The target is the archaeal 30S ribosomal protein S24e, a component of the small ribosomal subunit. The site lies mostly on strands, where nonpolar L6, V9, V20, F57 and I68 mix with charged K4, E7, R18, E22 and K66. All structures and outcomes described here are computed, not measured.

Target sequence: MNIKILEEVESKLLGIKRLVLEVDHANSATPKREDIKNHIVKKYSVESNLVAVRNIFTNFGMNTSKVIVNIYNNEKDLKFLEPPKGKKVEAKKAA

Starting antibody Fv: VH: QVQLQHSGGGLEQPGGSLRISCAASGFSVGTASMSWVRQAPGKGLQWVSTIYGSDGSTHYADSVRGRFTVSRDTSKNMVYLQMNSLRVEDTALYYCVKLELFSTFWGQGTLVTVSS VL: DIQMTQSPATLSVSPGETVTLSCRASQSVYMFLAWYRHKAGQAPMILVSGGSNRASGAPARFSGSGYGTEFTLTITSLQSEDFAVYYCLQQFNLPYTFGQGTKVEVK

Folding the sequences together gives this model.
């Protein structure tokens, strides 16, 4: 699994850093969110509870995926905007 | 504030070479995906080339592959397009673009004319 | 390569009208679609990114919708500066590809 950061942009309005990744998973299954999160935690030296893997968009014809990741400034904002697995949480913060 | 300032451009003969440049401010070209997009007279927009900030990898449209080279100088915050073996169909207004899903900025373009 | 097909090719309308432009992708581009307004002699102006997110600096009269292969741009209450060519762009796969454009012209 090879991860390339295509885009990195800060949204001051939302207090987040947004990443667009390209993951080359060469004949492997679509990458797991935890593996992507661990890579970002290591690369950016951030706490894992501030990293959210939002979307994985698979390009089946090319064994690649585009992935959107948000890095939050604090866990409160992450929990508000990123509902826990298995629970539905209404997001109230919008740009 | 983000700015993209073009330089270079002009008239060349078929088979000639030209380098066009784009000076960036307000962000680092070393971390951004920078693209060249062109518009030939009377035509739509065409993607030409991209250099990714993350690893400096380069990508080209088939129509220019092997003839054009995109590069950057991160210390000067510059992006370049070296155009070799120019053809009449390369005549276009060339835009330098920070072309990203969440962040997009266009320069004003520079004209390249290839004619006998 | 992903082909982007825009319709209509040309639209003749009056100021103040509401119009809807279409963009179709030959395969799913998910939400990786942008809309541009392009006036001759100026750089293209981004209006919508990510399929439906109005770009910073784009007037509120522009809205995008769609996901996958079908996308629309709606312009409410056309202004004089809106008589221009509009392009969609997919940014999912290289080569990145634009639609052929829709020309919006004054009736």
């Amino acid at each position: 699994m090879n991860i390339k950061i295509l885009e990195e942009v800060e949204s001051k309005l939302l207090g987040i850093k947004r990443l667009v990744l390209e993951v080359d998973h060469a004949n492997s299954a679509t990458p797991k969110r935890e593996d992507i999160k661990n890579h970002i935690v290591k690369k950016y030296s951030v706490e894992s509870n501030l990293v959210a893997v939002r979307n994985i968009f698979t390009n089946f014809g090319m064994n690649t995926s585009k992935v959107i990741v948000n890095i939050y400034n604090n866990e409160k904002d992450l929990k508000f905007l990123e509902p826990p697995k298995g629970k539905k949480v209404e997001a109230k913060k919008a740009a | 504030q983000v700015q993209l300032q073009h330089s270079g451009g002009g008239l060349e003969q078929p088979g000639g070479s030209l380098r066009i440049s784009c000076a960036a401010s307000g962000f680092s070209v070393g971390t951004a995906s920078m693209s060249w997009v062109r518009q030939a007279p009377g035509k739509g927009l065409q993607w030409v080339s991209t250099i990714y900030g993350s690893d400096g990898s380069t990508h080209y449209a088939d129509s220019v592959r092997g003839r054009f080279t995109v590069s950057r100088d991160t210390s000067k915050n510059m992006v370049y397009l070296q155009m070799n073996s120019l053809r009449v169909e390369d005549t276009a207004l060339y835009y330098c673009v920070k072309l990203e899903l969440f962040s997009t900025f266009w320069g004003q373009g520079t004209l390249v004319t290839v004619s006998s | 390569d992903i082909q982007m097909t825009q319709s209509p090719a040309t639209l003749s309308v009056s100021p103040g009208e509401t119009v809807t432009l279409s963009c179709r992708a030959s395969q799913s581009v998910y939400m990786f679609l942008a809309w541009y307004r392009h006036k001759a002699g100026q750089a293209p102006m981004i209006l919508v990114s990510g399929g439906s997110n109005r770009a910073s600096g784009a007037p509120a009269r522009f809205s995008g919708s769609g996901y996958g292969t079908e996308f629309t741009l709606t312009i409410t209450s056309l202004q004089s500066e809106d008589f221009a060519v509009y392009y969609c762009l997919q940014q999912f796969n290289l080569p990145y590809t634009f639609g052929q454009g829709t020309k919006v012209e004054v009736k």

Numbering is sequential along each chain. Binder residues are marked VH or VL, and unmarked residues belong to the target. Initially, VH engages the stretch from K4 to E7 along with R18, V20 and I68, while VL meets F57, T58, N59 and K66. Each mutant is made from the baseline, the best design so far, and compared with it.

The first mutant, Y to D at VH position 52, scores level with the baseline and is not kept. The tyrosine rests against L6, whereas aspartate forms a salt bridge with K4. The ion pair may repay the lost nonpolar contact.

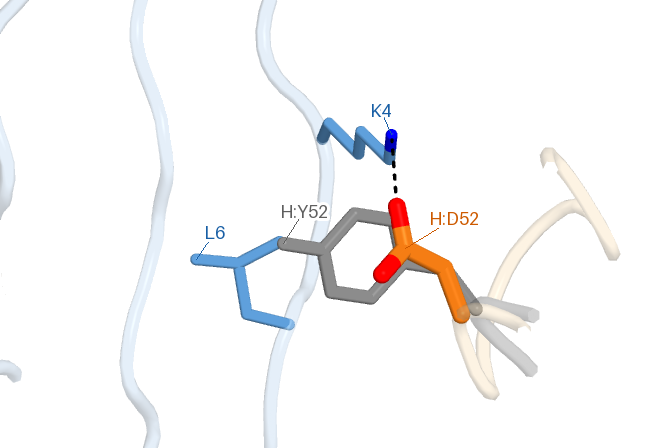
VH Y to D at position 52 near K4 and L6, with the old side chain gray, the new one orange and target residues blue. Dashes in these pictures mark polar contacts in a single prediction; the discussion ignores those that don't recur across predictions.

S to W at VH position 103 is predicted to weaken binding greatly. The serine only grazes V9, and the mutant has no reliable placement on the target. There may be too little room for an indole ring.

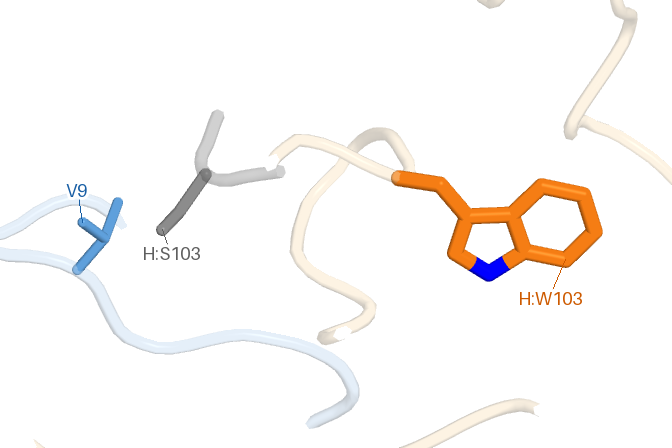
VH S to W at position 103, overlaid on the baseline pose, with V9.

With F to R at VH position 102 and F to W at VL position 92, the modelled interaction gets much weaker. VH F102 lies against R18, V20 and I68, and VL F92 against N59 and K66, each also making a backbone hydrogen bond. No dependable pose remains. Repulsion from R18 and crowding by tryptophan are both plausible, but cannot be separated.

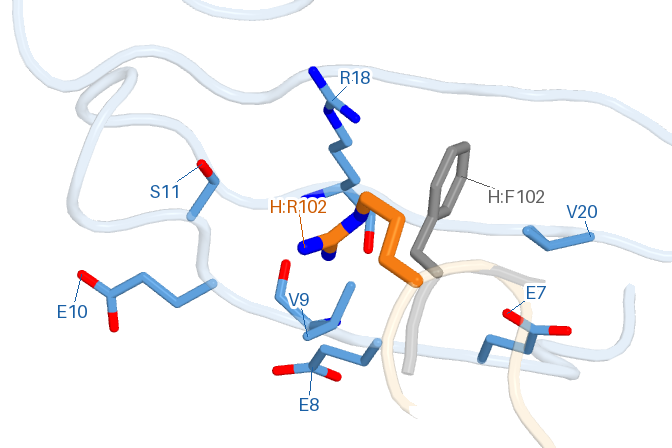
VH F to R at position 102, overlaid on the baseline pose, with E7, V9, R18 and V20.

Combining L to Y at VH position 101 with F to N at VL position 92 scores far below the baseline. The leucine touches V20 and hydrogen-bonds to E7 through its backbone. The mutant's pose is uncertain, and either the added bulk in VH or the lost ring in VL could be responsible.

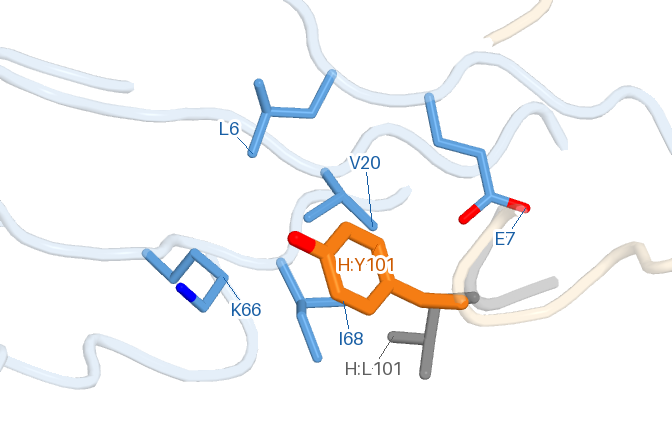
VH L to Y at position 101, with L6, E7, V20, K66 and I68.

F to D at VH position 102 is predicted to weaken binding. Aspartate forms a salt bridge with R18 but gives up the ring's contacts with V20 and I68. The pose shifts: VL gains hydrogen bonds to N59 and K66, while VH S33 loses its bond to L6 and VH D55 its salt bridge with K4. Charge pairing appears to be a poor trade for covering this largely nonpolar patch.

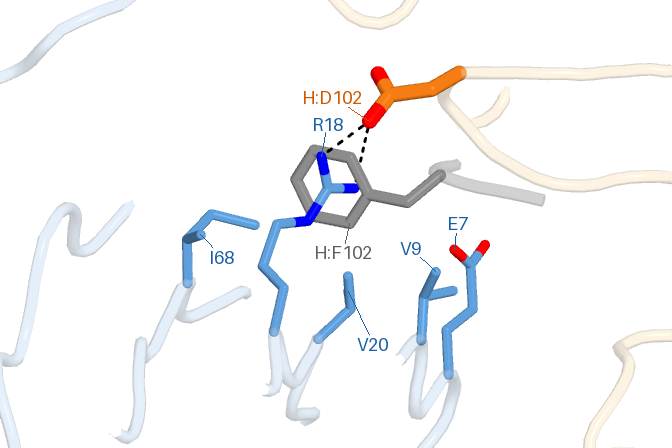
VH F to D at position 102, with E7, V9, R18, V20 and I68.

For Y to I at VL position 30, the modelled interaction gets far weaker. The tyrosine leans on F57 and hydrogen-bonds to the T58 backbone, whereas the mutant cannot be placed with confidence. Isoleucine lacks both ring and hydroxyl, so hydrophobicity alone seems insufficient.

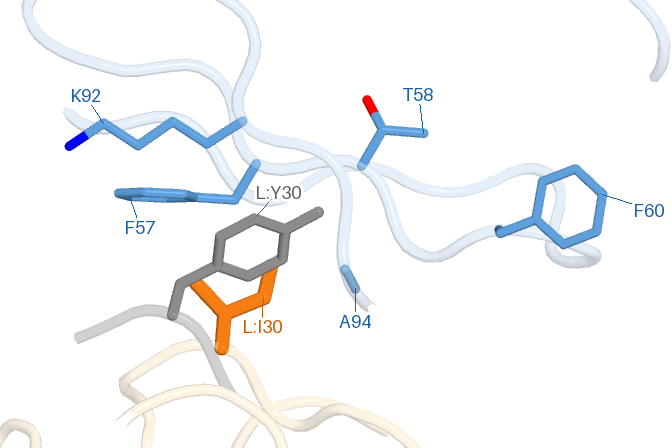
VL Y to I at position 30, with F57, T58 and F60.

F to H at VL position 32 scores far below the baseline. The phenylalanine contacts F57 and K66, and no trustworthy pose emerges with histidine. A smaller, more polar ring probably suits F57 and the hydrocarbon stem of the lysine less well.

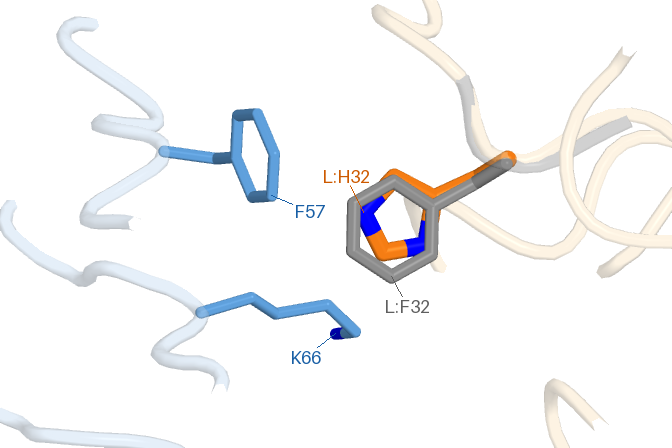
VL F to H at position 32, overlaid on the baseline pose, with F57 and K66.

Together, E to H at VH position 100 and M to L at VL position 31 are predicted to weaken binding sharply. The glutamate lies against E7 despite their like charges, and the methionine touches F57. Removing that apparent repulsion might seem helpful, yet the mutant has no well-defined pose. Neither substitution can be singled out.

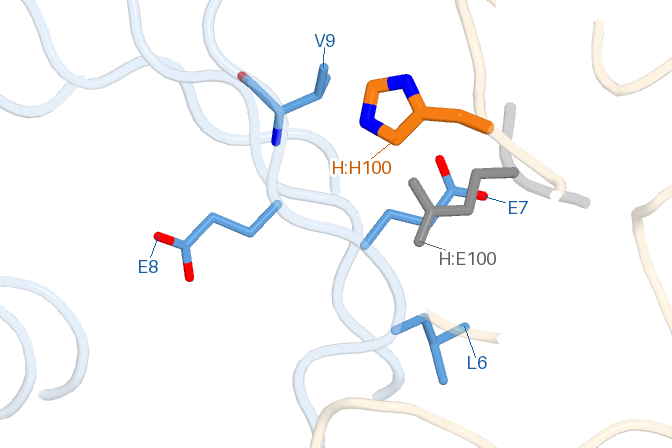
VH E to H at position 100, overlaid on the baseline pose, with L6, E7, E8 and V9.

With M to I at VL position 31 and Q to E at VL position 91, the modelled interaction gets stronger. Isoleucine keeps the contact with F57. The glutamine only brushes K66, whereas the glutamate hydrogen-bonds to it through its backbone. E7 also gains a contact with VH F102 and a backbone hydrogen bond from VH S103. A less flexible side chain beside F57 and a negative charge near K66 could each help. Both substitutions enter the baseline.

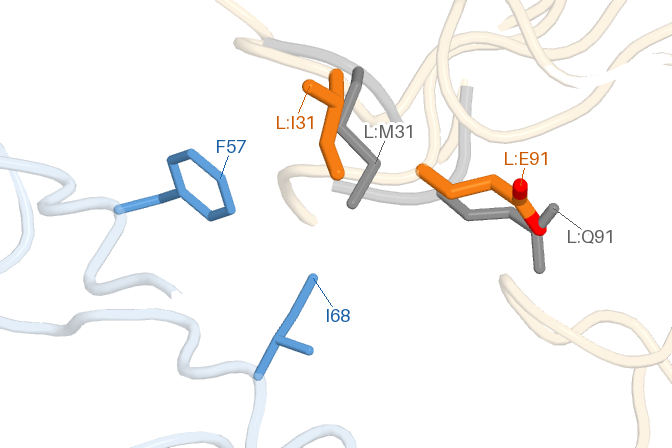
VL M to I at position 31 and Q to E at position 91, with F57 and I68.

N to T at VL position 53 scores far below the new baseline. The asparagine has no persistent contact with the target, yet the mutant's placement becomes unreliable. The contacts do not explain this.

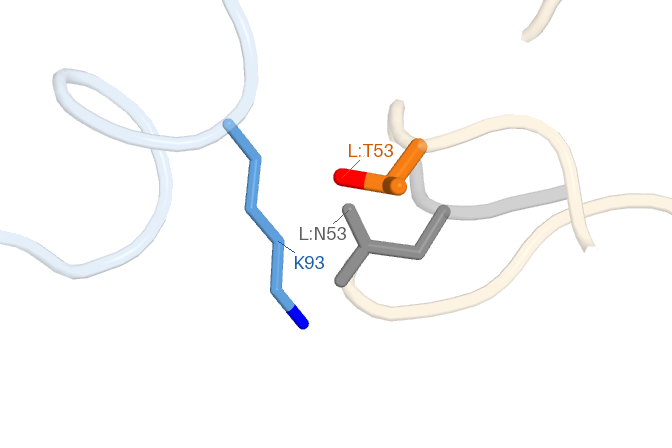
VL N to T at position 53, with K93.

Y to D at VL position 30 is predicted to weaken binding substantially. The contacts with F57 and T58 disappear and the binder adopts a different pose, with aspartate touching V9, forming a salt bridge with R18 and approaching the like charge of E7. Taken with the isoleucine mutant, this suggests that the tyrosine helps fix the binder's orientation.

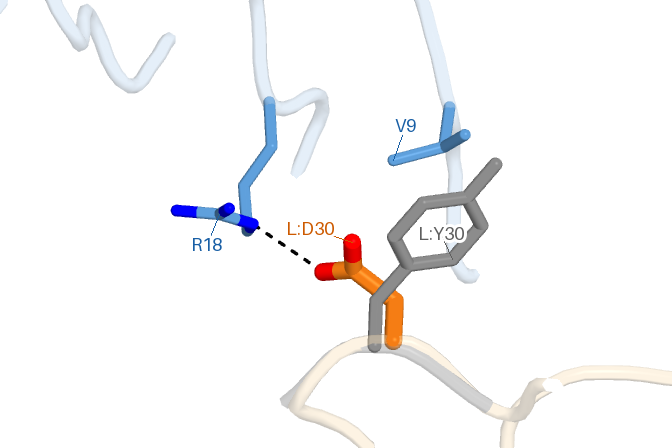
VL Y to D at position 30, with V9 and R18 and the old binder overlaid on the new pose.

S to L at VH position 33 scores above the baseline. Serine's hydrogen bond to the L6 backbone gives way to nonpolar contact between the leucines. VH Y52 gains a hydrogen bond to E22, while the recently acquired contacts with E7 lapse. Covering L6 and settling the nearby tyrosine may outweigh those losses. The substitution joins the baseline.

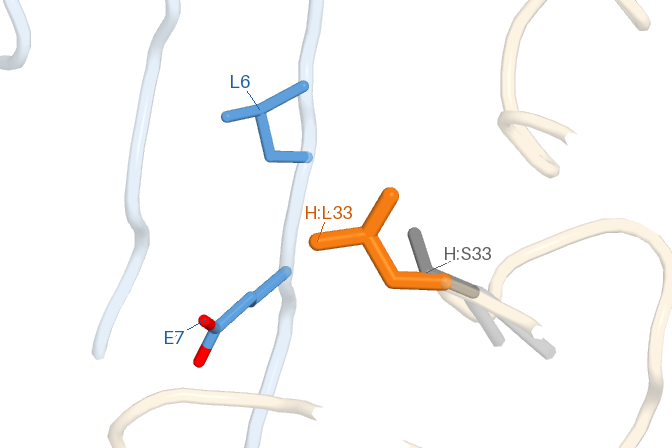
VH S to L at position 33, with L6 and E7.

The modelled interaction gets much weaker with Y to N at VH position 52. The tyrosine now spans K4 and L6 and bonds to E22, whereas asparagine only bonds to the I5 backbone. VH S54 loses its own bond to I5, and VH D55 no longer presses against K4. Aspartate may have been tolerated because of its charge, or because the earlier baseline relied less on this tyrosine.

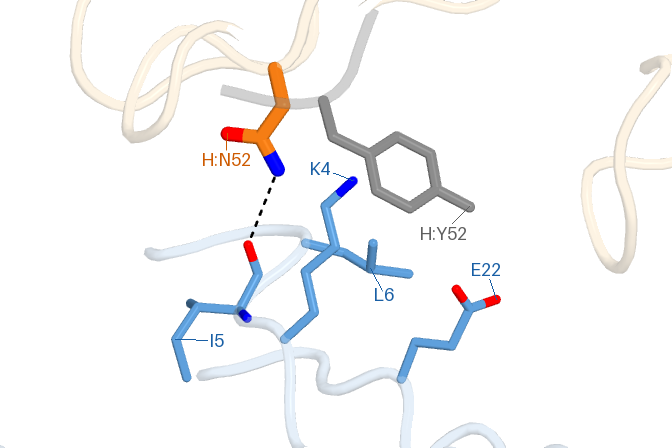
VH Y to N at position 52, with K4, I5, L6 and E22.

A to P at VH position 32, paired with S to P at VL position 49, scores far below the baseline. Before and after, the VH residue just skims L6 and the VL framework residue makes no lasting contact. Elsewhere, the hydrogen bonds from VH S54 to I5 and from VH F102 to E7 vanish, and VH D55 fits less closely against K4. Either proline could distort the backbone supporting the binding loops.

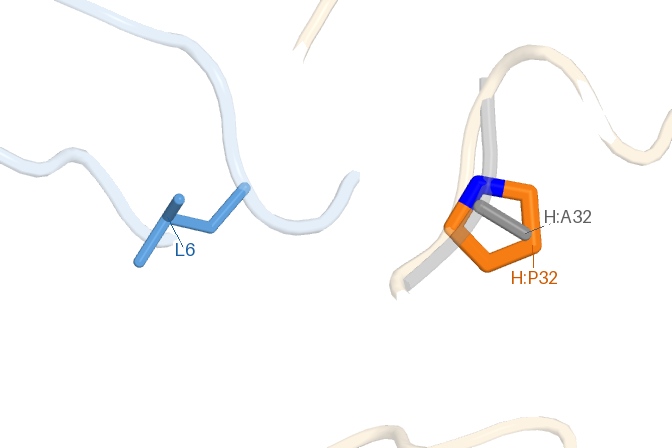
VH A to P at position 32, with L6.

The mutant carrying S to N at VH position 54 and F to S at VL position 92 is predicted to weaken binding greatly. The asparagine retains serine's contacts with I5. In VL, the backbone bond to K66 survives, but the ring's contacts with F57, N59 and K66 go. That lost surface is the likelier cause, although neither substitution is tested alone.

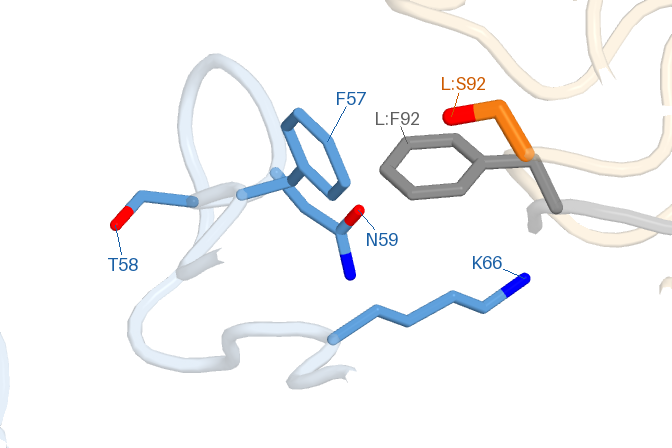
VL F to S at position 92, with F57, T58, N59 and K66.

Y to K at VH position 52 scores far below the baseline. The tyrosine's contacts with K4, L6 and E22 give way to an uncertain pose. Lysine could in principle pair with E22, but it removes the ring and may be repelled by K4, the residue that aspartate engaged.

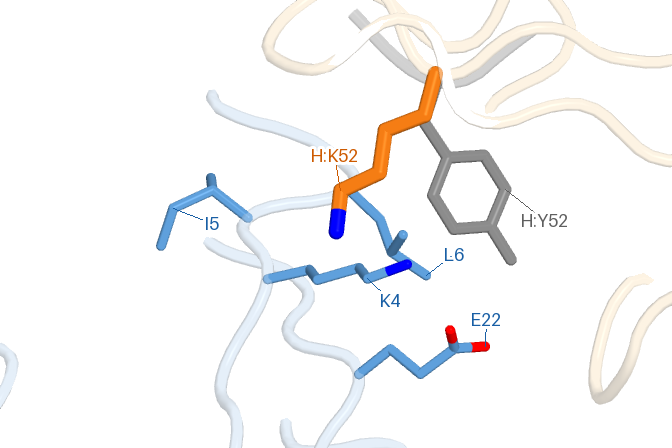
VH Y to K at position 52, overlaid on the baseline pose, with K4, I5, L6 and E22.

R to L at VL position 54 leaves predicted binding about unchanged and is not kept. Neither side chain makes steady contact with the target. VH L33 loses its contact with L6, with no evident cost.

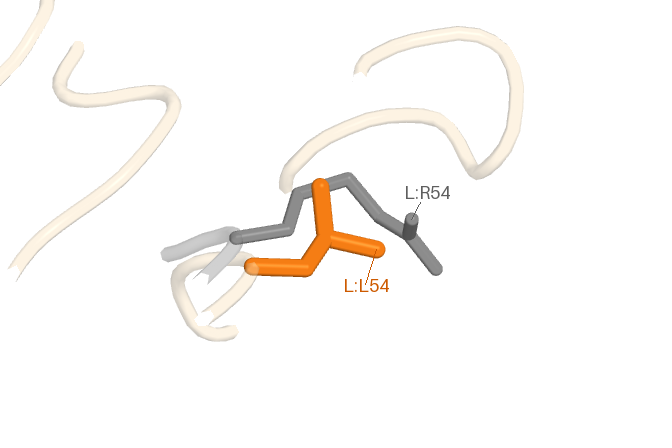
VL R to L at position 54, with no target residue close enough to be drawn.

The best design carries S to L at VH position 33, M to I at VL position 31 and Q to E at VL position 91. It scores far above the starting design, and its interface is predicted with confidence.

Final sequence: VH: QVQLQHSGGGLEQPGGSLRISCAASGFSVGTALMSWVRQAPGKGLQWVSTIYGSDGSTHYADSVRGRFTVSRDTSKNMVYLQMNSLRVEDTALYYCVKLELFSTFWGQGTLVTVSS VL: DIQMTQSPATLSVSPGETVTLSCRASQSVYIFLAWYRHKAGQAPMILVSGGSNRASGAPARFSGSGYGTEFTLTITSLQSEDFAVYYCLQEFNLPYTFGQGTKVEVK

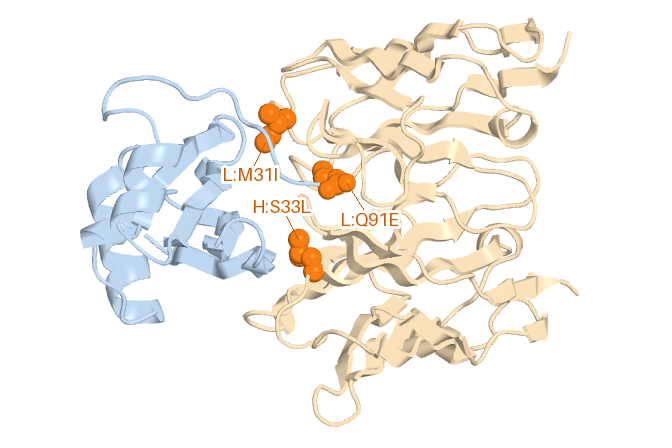
The final complex, with the target pale blue, the binder pale orange and the substituted side chains as orange spheres.

The predictions favor a binder that covers this target's nonpolar patches while keeping hydrogen bonds along its strands. Around K4, L6 and E22, they favor leucine at VH position 33 and tyrosine at 52, with VH D55 retained opposite K4. VH L101 and F102 bond to E7 through their backbones and together cover V9, V20 and I68, where a nonpolar ring at 102 fares better than a charge. Around F57 and K66, the preferred arrangement is aromatic, with VL Y30, F32 and F92 joined by VL I31 and E91, though the evidence for positions 31, 91 and 92 comes only from paired substitutions.

The predictions argue against trading these rings for small or charged residues, even when a salt bridge with R18 results. They also disfavor tryptophan at VH position 103, threonine at VL position 53 and the paired prolines beneath the loops, so a position with little direct contact is not necessarily free to change.